A phenylalanine in an exposed loop, preceded by a proline and another phenylalanine, is the landmark of this site on a response regulatory domain-containing protein from Chloroflexota. Beside the loop lie a hydrophobic patch of helix and several aspartates. The binder is a 66-residue miniprotein. All structures and binding effects described here are predicted by computation, and none has been measured.

Target sequence: MVYFDGDIDHISTDPVRILLIEDDGSTADIIQVAMRSLGFPYKLDVAYSAEEGLQLWRYQPYNLLLTDYNLRGMTGLAVIQQLQSEGMNGPIVFFTAYDGVDVRRAAKQLGVSAYITKPFFVDQFVKTVRGLLPTQADEYGA

Starting binder: PSLKERNMEEIKEAIREFIEENGSFEPTPEGFQKFMEFLRKKGNFVIYMPQEEAEEFIKDFLKEVQ

Backbone model:
Amino acid sequence: MVYFDGDIDHISTDPVRILLIEDDGSTADIIQVAMRSLGFPYKLDVAYSAEEGLQLWRYQPYNLLLTDYNLRGMTGLAVIQQLQSEGMNGPIVFFTAYDGVDVRRAAKQLGVSAYITKPFFVDQFVKTVRGLLPTQADEYGA
Amino acid sequence: PSLKERNMEEIKEAIREFIEENGSFEPTPEGFQKFMEFLRKKGNFVIYMPQEEAEEFIKDFLKEVQ
């Protein structure tokens, strides 16, 4: 059952659309499975390259970006910067094995919503994502 | 094997490599921190279990290999 927000022809229950950009298949698989515990309806698309991620976003915008730093061909920071120049607005979860003052500063300047270092525990990752979408979690579950 | 089982085997292999390079793995907060940094340098590591479960798994495995 879905709740209407006052517009009877408009269903306000569209699933949250999430894009994951991750070129490591094992990590992408683990995140995809872990995200099943998110607790509300969602659509998760996976791009296995920066180029694929840019193409998917341009085809259909997303509510949340999840991106790795080390992507083949360009960094996750470069992807964020490119998407923001094209009008992206919304929460960003940035995760990296490469943690340093320069990467943290660049991520902060781009306004990432969460900075996660690898290795990470999947339950902490999902909790972080849920924390960025609390309204959907509560209202969709009701 | 399940994703969790494959991840657990990857963790075991990483522990063996860590012990080979460092001589031992002390199951103390400092030892776990050194191991987490070792994993960070390897890159692309995700732990498919809660942190407390992972620490117990590691402690049990260490009893078998050192």
């Amino acid at each position: 059952m879905v709740y209407f927000d006052g517009d009877i022809d408009h269903i306000s229950t569209d699933p949250v659309r999430i894009l994951l950009i991750e070129d490591d298949g094992s990590t992408a698989d683990i995140i995809q499975v872990a995200m099943r515990s998110l607790g509300f309806p969602y659509k998760l698309d996976v791009a296995y390259s920066a180029e694929e991620g840019l193409q998917l976003w341009r085809y259909q915008p997303y509510n949340l970006l999840l991106t790795d730093y080390n992507l083949r061909g360009m960094t996750g920071l470069a992807v964020i910067q490119q998407l923001q120049s094209e009008g992206m607005n919304g929460p960003i979860v940035f995760f990296t094995a490469y943690d340093g003052v320069d990467v943290r500063r660049a991520a902060k300047q781009l306004g990432v919503s969460a900075y996660i270092t690898k290795p990470f525990f999947v339950d902490q990752f999902v909790k972080t994502v849920r924390g960025l979408l609390p309204t959907q979690a509560d209202e969709y579950g009701a | 094997p399940s994703l969790k089982e494959r991840n657990m085997e990857e963790i075991k292999e990483a522990i063996r490599e860590f012990i080979e390079e460092n001589g031992s793995f002390e199951p103390t907060p400092e030892g776990f921190q050194k191991f987490m940094e070792f994993l960070r340098k390897k890159g692309n590591f995700v732990i498919y279990m809660p942190q407390e479960e992972a620490e117990e798994f590691i402690k049990d495995f260490l009893k078998e290999v050192q």

The landmark is the target's Phe121, which is met by the binder's Met36, Ile47, Gln51 and Ala54. A binder strand runs alongside the loop, while the first and second helices reach the surfaces on either side. Every change is made in the binder, and each variant is compared with the current lead, initially the starting design.

The first variant carries V46A. Val46, on the binder's strand, packs against the target's Ile30 and Phe120. The change is worth a look, because it impairs predicted binding. The model no longer places the binder with confidence, so no new contacts can be described. Alanine lacks two of valine's methyl groups and is a poorer strand former, so both packing and strand geometry may suffer.

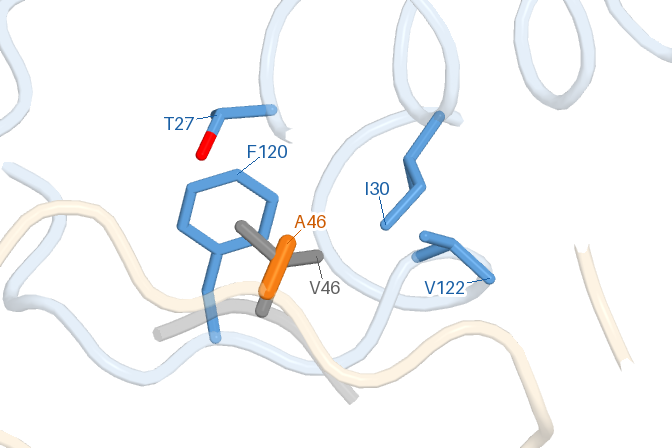
V46A beside target Thr27, Ile30, Phe120 and Val122, with the old side chain gray, the new one orange and target residues blue. Here and below, any dashes link polar atoms that lie close in one sampled model; the text follows the consensus of the predictions, so the two can differ.

The next variant combines R40W and I47Y. Arg40, in the second helix, only grazes the target's Ala97, Asp99, Lys118 and Pro119. Ile47 packs on target Phe121 and forms main-chain hydrogen bonds with Phe120 and Val122. The pair appears to impair binding in the model, which again finds no reliable arrangement. Two large aromatic groups may be hard to accommodate, but either could be responsible.

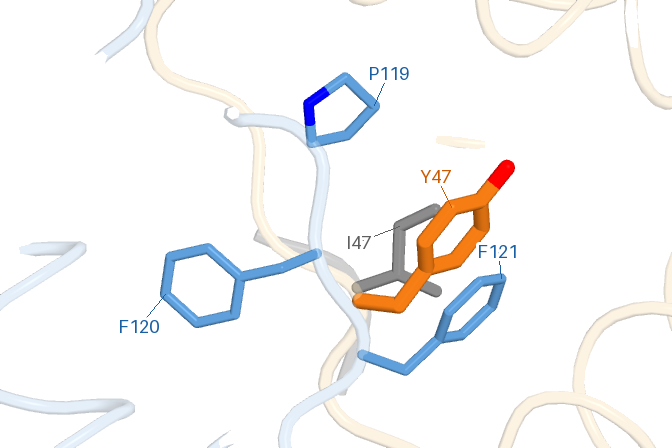
I47Y with target Pro119, Phe120 and Phe121.

Y48L alters the loop just after the strand, where Tyr48 rests on the target's Ile30, Val33 and Val122. Bearing this substitution, the binder is predicted to bind more strongly. Leucine touches the same three residues, and the binder's Gln51 gains a backbone hydrogen bond to target Asp123. A compact aliphatic group probably suits this aliphatic patch better than a phenol ring, allowing the loop to settle. Leu48 is carried forward.

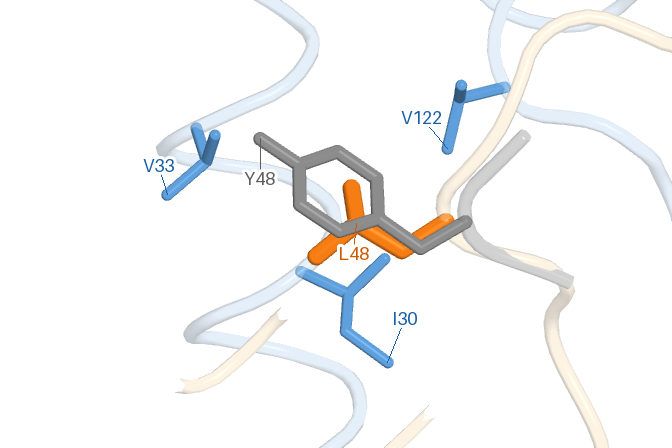
Y48L with target Ile30, Val33 and Val122.

R40K and P50S are then made together. In the current lead, Arg40 packs on target Pro119, and Pro50, a loop residue, on target Asp123. Their computed effect on binding is strongly favorable. Lys40 keeps the proline contact and adds a salt bridge to target Asp99, while Ser50 still lies against Asp123. The ion pair is an attractive explanation, but serine also frees the backbone from proline's ring, and the credit cannot be divided. Both changes join Leu48 in the current lead.

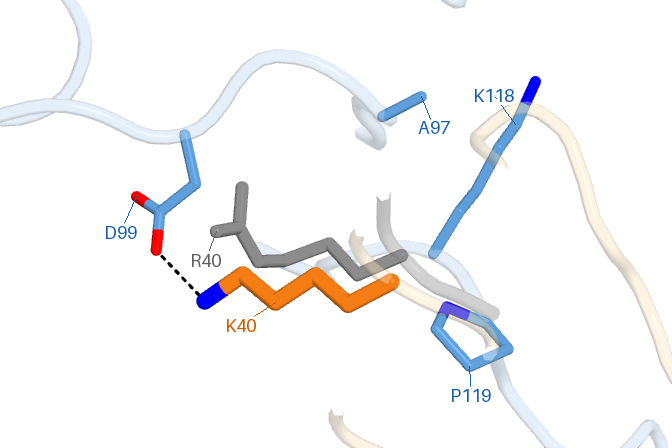
R40K with target Ala97, Asp99, Lys118 and Pro119.

Q51Y lies in the third helix, where Gln51 packs on target Phe121 and makes the backbone hydrogen bond to Asp123. The calculation gives weaker binding. Tyrosine retains both interactions, so the contacts do not explain the loss, and offering Phe121 an aromatic partner here brings no predicted benefit. Gln51 stays.

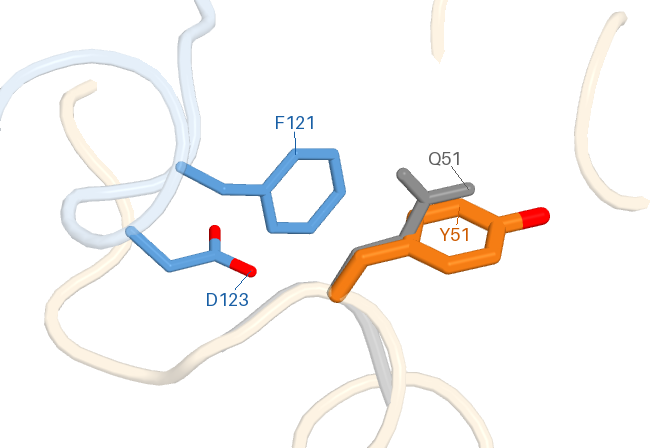
Q51Y with target Phe121 and Asp123.

L39I replaces a leucine in the second helix that packs on target Pro119. This change deserves attention because it greatly impairs predicted binding. Isoleucine still touches the proline and has the same atoms as leucine. However, it branches at the β-carbon, which is less comfortable in a helix and moves bulk toward the backbone. Shape is therefore the likely cause, and Leu39 is kept.

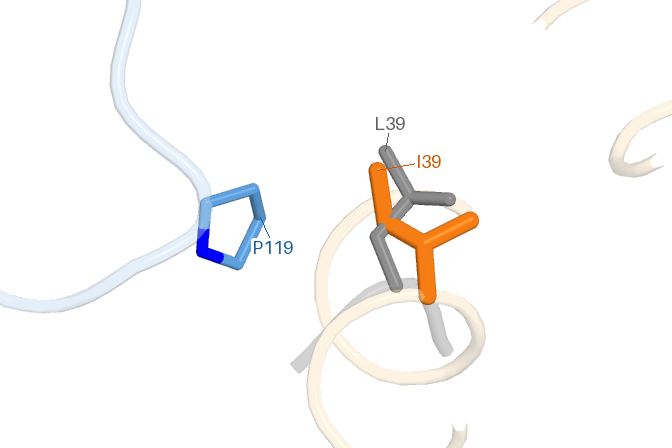
L39I with target Pro119.

Q51N shortens by one methylene the glutamine that meets target Phe121 and Asp123. In the model, it appears to impair binding severely. Asparagine still packs on Phe121, but the hydrogen bond to Asp123 disappears. Losing that bond may explain why it fares worse than tyrosine, although tyrosine shows that keeping the bond is not sufficient.

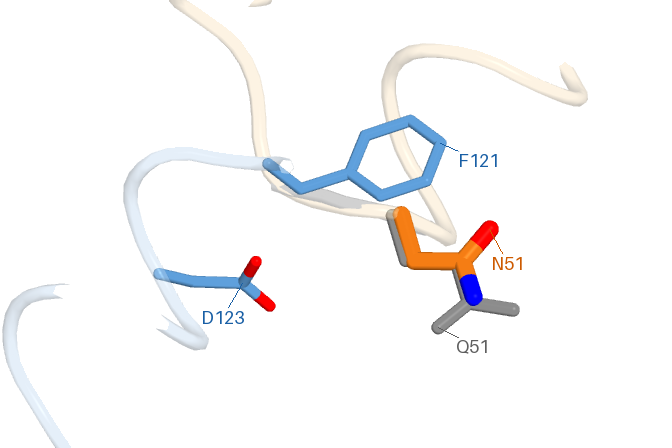
Q51N with target Phe121 and Asp123.

Another variant pairs P1M with L39I. The N-terminal Pro1 has no stable contact with the target, whereas Leu39 rests on target Pro119. With these substitutions, the binder is expected to bind much less strongly. Met1 also stays clear of the target, and Ile39 remains against the proline. Since L39I alone causes a large predicted loss, it is enough to account for this one.

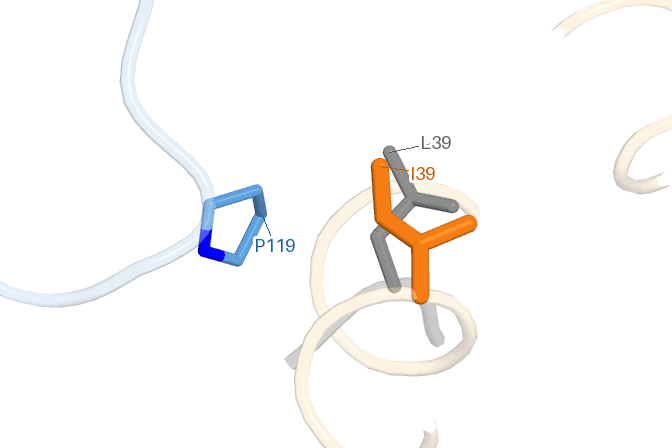
L39I with target Pro119, in the variant that also carries P1M.

E13K and D60E alter the first and third helices, at positions that make no lasting contact with the target. Their predicted effect on binding is essentially neutral. Neither new residue engages the target, and although the binder's Phe45 now packs on target Pro119, no clear gain follows. Even a charge reversal seems tolerable this far from the site. The current lead is retained.

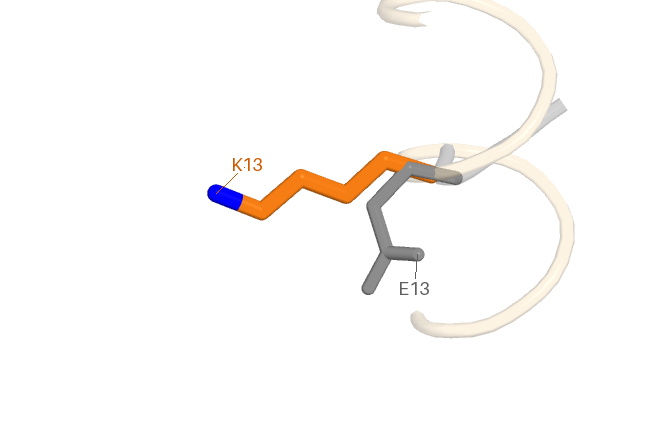
E13K, with no target residue close enough to be drawn.

L3Q is combined with I47V. Leu3, in the first helix, packs on the target's Asp29, Ile30 and Val33, and Ile47 pairs with the target's main chain while touching Phe121. The computed result is much weaker binding. Gln3 gains a hydrogen bond to Asp29 and still touches Val33, but leaves Ile30. Val47 keeps isoleucine's interactions, and the binder's Leu48 picks up target Val33 and Ala34. A solvent-exposed hydrogen bond may be poor compensation for hydrophobic packing, though the smaller valine could also contribute.

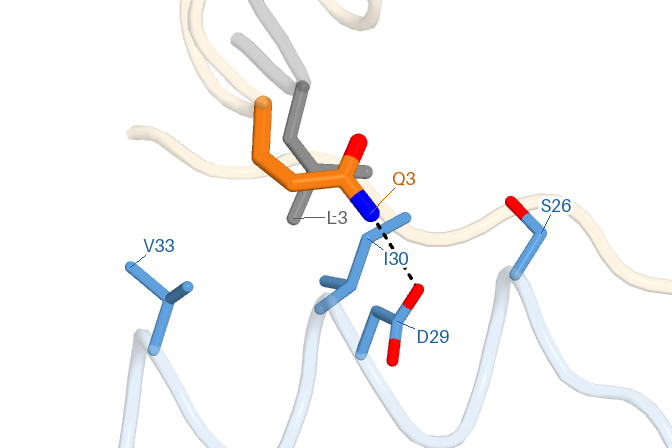
L3Q with target Ser26, Asp29, Ile30 and Val33.

M49F changes a loop residue that only brushes the target's Phe121, Val122 and Asp123. It is instructive in that it impairs predicted binding. Phenylalanine engages these residues just as lightly, so the contacts offer no explanation. Possibly the rigid ring fits the binder's own loop less well than a flexible methionine. Met49 remains.

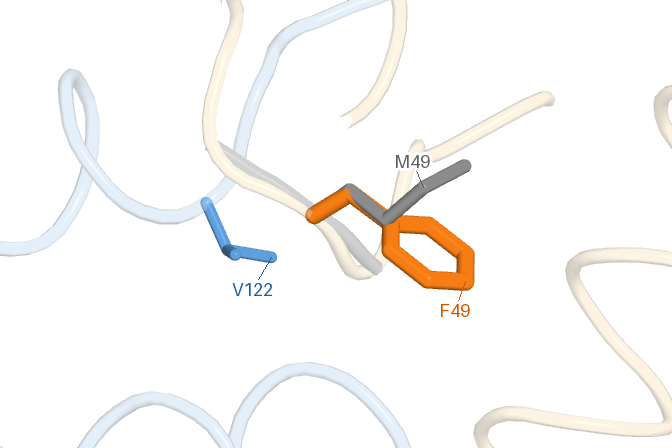
M49F with target Val122.

I47V next accompanies M49W. Ile47 lies along target residues 120 to 122, while Met49 makes only glancing contact nearby. Together they appear to impair modelled binding greatly. Val47 preserves the main-chain bonds and the Phe121 contact, Trp49 remains peripheral, and the binder's Phe45 comes to pack on target Pro119. The result fits the poor showing of an aromatic residue at 49, but I47V also occurs in the large loss with L3Q, so both changes are suspect.

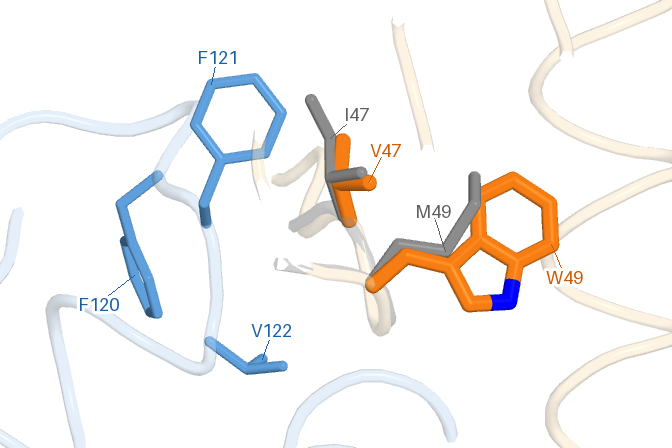
I47V and M49W with target Phe120, Phe121 and Val122.

L39M and F45Y both lie near target Pro119. Leu39 packs on it, and Phe45, on the strand, lightly touches it along with target Lys118 and Phe120. Bearing these substitutions, the binder is predicted to bind far less strongly. Met39 keeps the proline contact, Tyr45 stays marginal, and the binder's Asn44 gains packing on Lys118. As with isoleucine, position 39 may need leucine's particular shape, but the added hydroxyl at 45 cannot be ruled out.

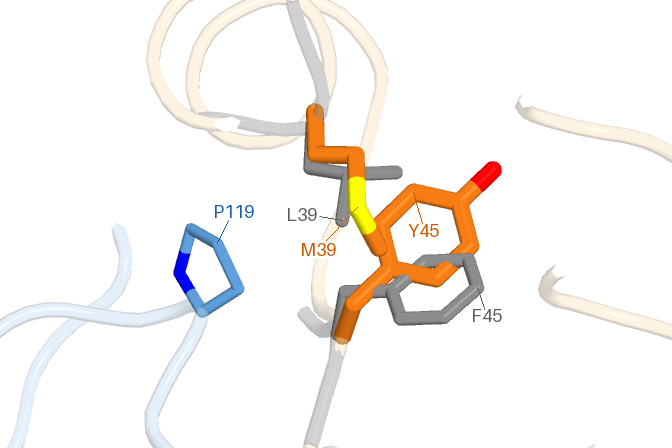
F45Y and L39M with target Pro119.

L48Y and S50P restore two starting residues while leaving Lys40 in place. In the current lead, Leu48 packs on target Ile30 and Val122, and Ser50 on target Asp123. The computed effect is strongly detrimental. Tyr48 reaches target Val33 as well, and Pro50 still meets Asp123, but the binder's Leu3 and Val46 both lose Ile30, and Gln51 loses its hydrogen bond. The bulkier, stiffer loop seems to hold its neighbors away from the target. Lys40 alone does not sustain the predicted gains.

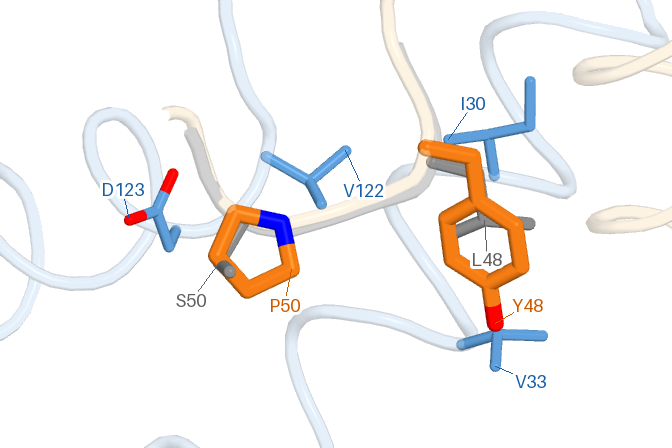
L48Y and S50P with target Ile30, Val33, Val122 and Asp123.

M49Q and Q51E alter the lightly engaged methionine and the glutamine that contacts target Phe121 and Asp123. The calculation returns much weaker binding. Gln49 stays at the margin, while Glu51 keeps Phe121 but loses the hydrogen bond to Asp123, as asparagine did. A carboxylate may also be unwelcome so near an aspartate, although the share due to M49Q is unknown.

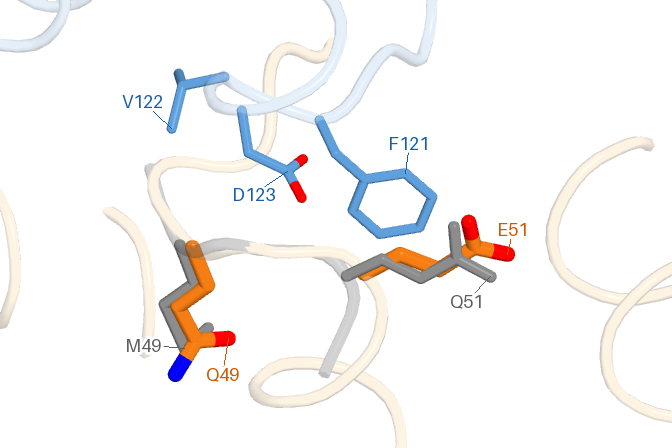
Q51E and M49Q with target Phe121, Val122 and Asp123.

M36L and K40E lie a turn apart in the second helix. Met36 spans the target's Pro119 and Phe121, and Lys40 touches Pro119 while pairing with target Asp99. The combination merits a look, because it impairs predicted binding. Leu36 reaches only Phe121, and Glu40 leaves the proline and sets a negative charge beside Asp99. Lost packing and electrostatic repulsion are both plausible causes, and neither change is kept.

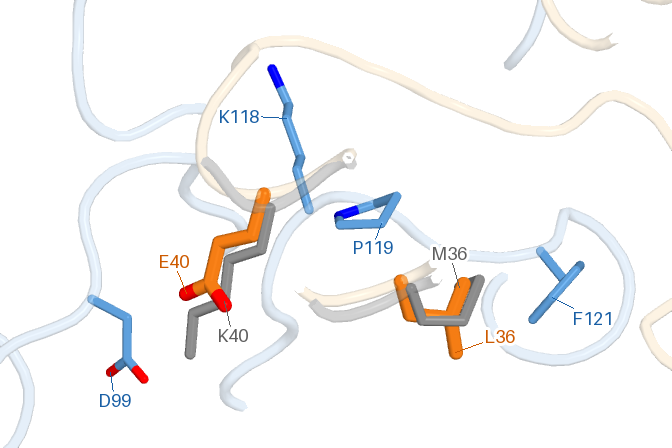
K40E and M36L with target Asp99, Lys118, Pro119 and Phe121.

S50K places a positive charge where Ser50 lies against target Asp123. In the model, it appears to impair binding. Lys50 packs on the aspartate without forming a salt bridge, and the binder's Lys40 adds packing on target Asp99. These contacts leave the loss unexplained, though a small residue may simply suit this turn better. Opposite charges placed side by side need not form an ion pair.

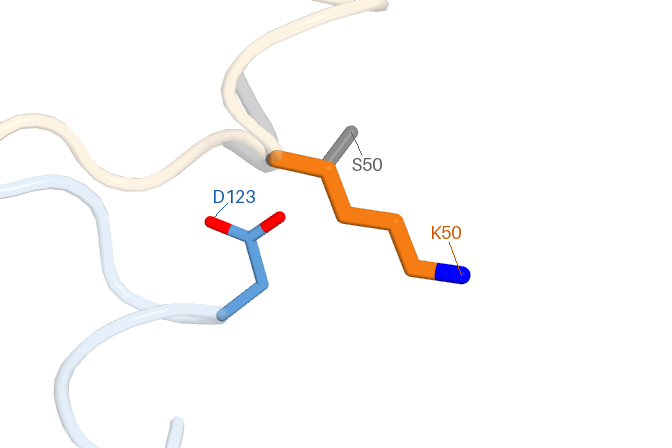
S50K with target Asp123.

The best design overall carries Y48L, R40K and P50S. Its interface is modelled with confidence, and it is predicted to bind far better than the starting design.

Final binder: PSLKERNMEEIKEAIREFIEENGSFEPTPEGFQKFMEFLKKKGNFVILMSQEEAEEFIKDFLKEVQ

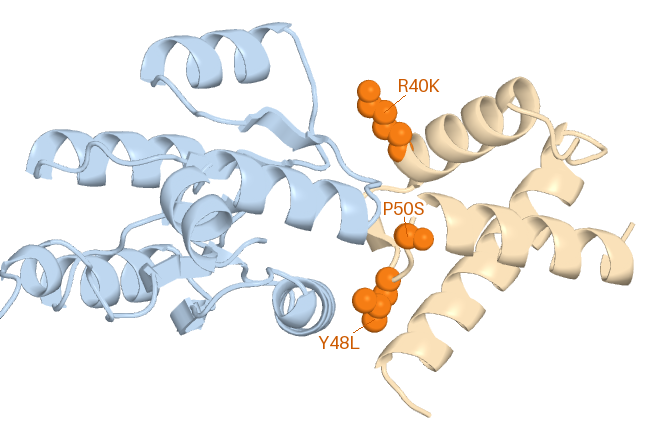
The final complex, with the target pale blue, the binder pale orange and the side chains that differ from the start shown as orange spheres.

The predictions favor a binder whose strand pairs with the target's Phe120 and Val122, flanked by closely fitted aliphatic side chains. Val46 and Leu48, supported by Leu3, cover the hydrophobic surface around target Ile30. Leu39 fits against target Pro119, Met36 bridges that proline and Phe121, and Ile47 and Ala54 pack on Phe121. At the polar edges, the favored arrangement has lysine at 40 facing target Asp99, Asn44 bonding to target Lys118, and a small serine at 50 followed by glutamine at 51 beside target Asp123. The evidence for positions 3, 36, 40 and 47 comes only from combined changes, and positions 44 and 54 are untested.

The predictions disfavor shrinking Val46, introducing β-branching at 39, placing aromatic rings at 48, 49 or 51, shortening Gln51, and putting lysine at 50. More tentatively, they argue against acidic residues facing the target's aspartates. Throughout the site, the shape of a side chain seems to matter as much as its chemical class, and a substitution that preserves every contact can still weaken predicted binding.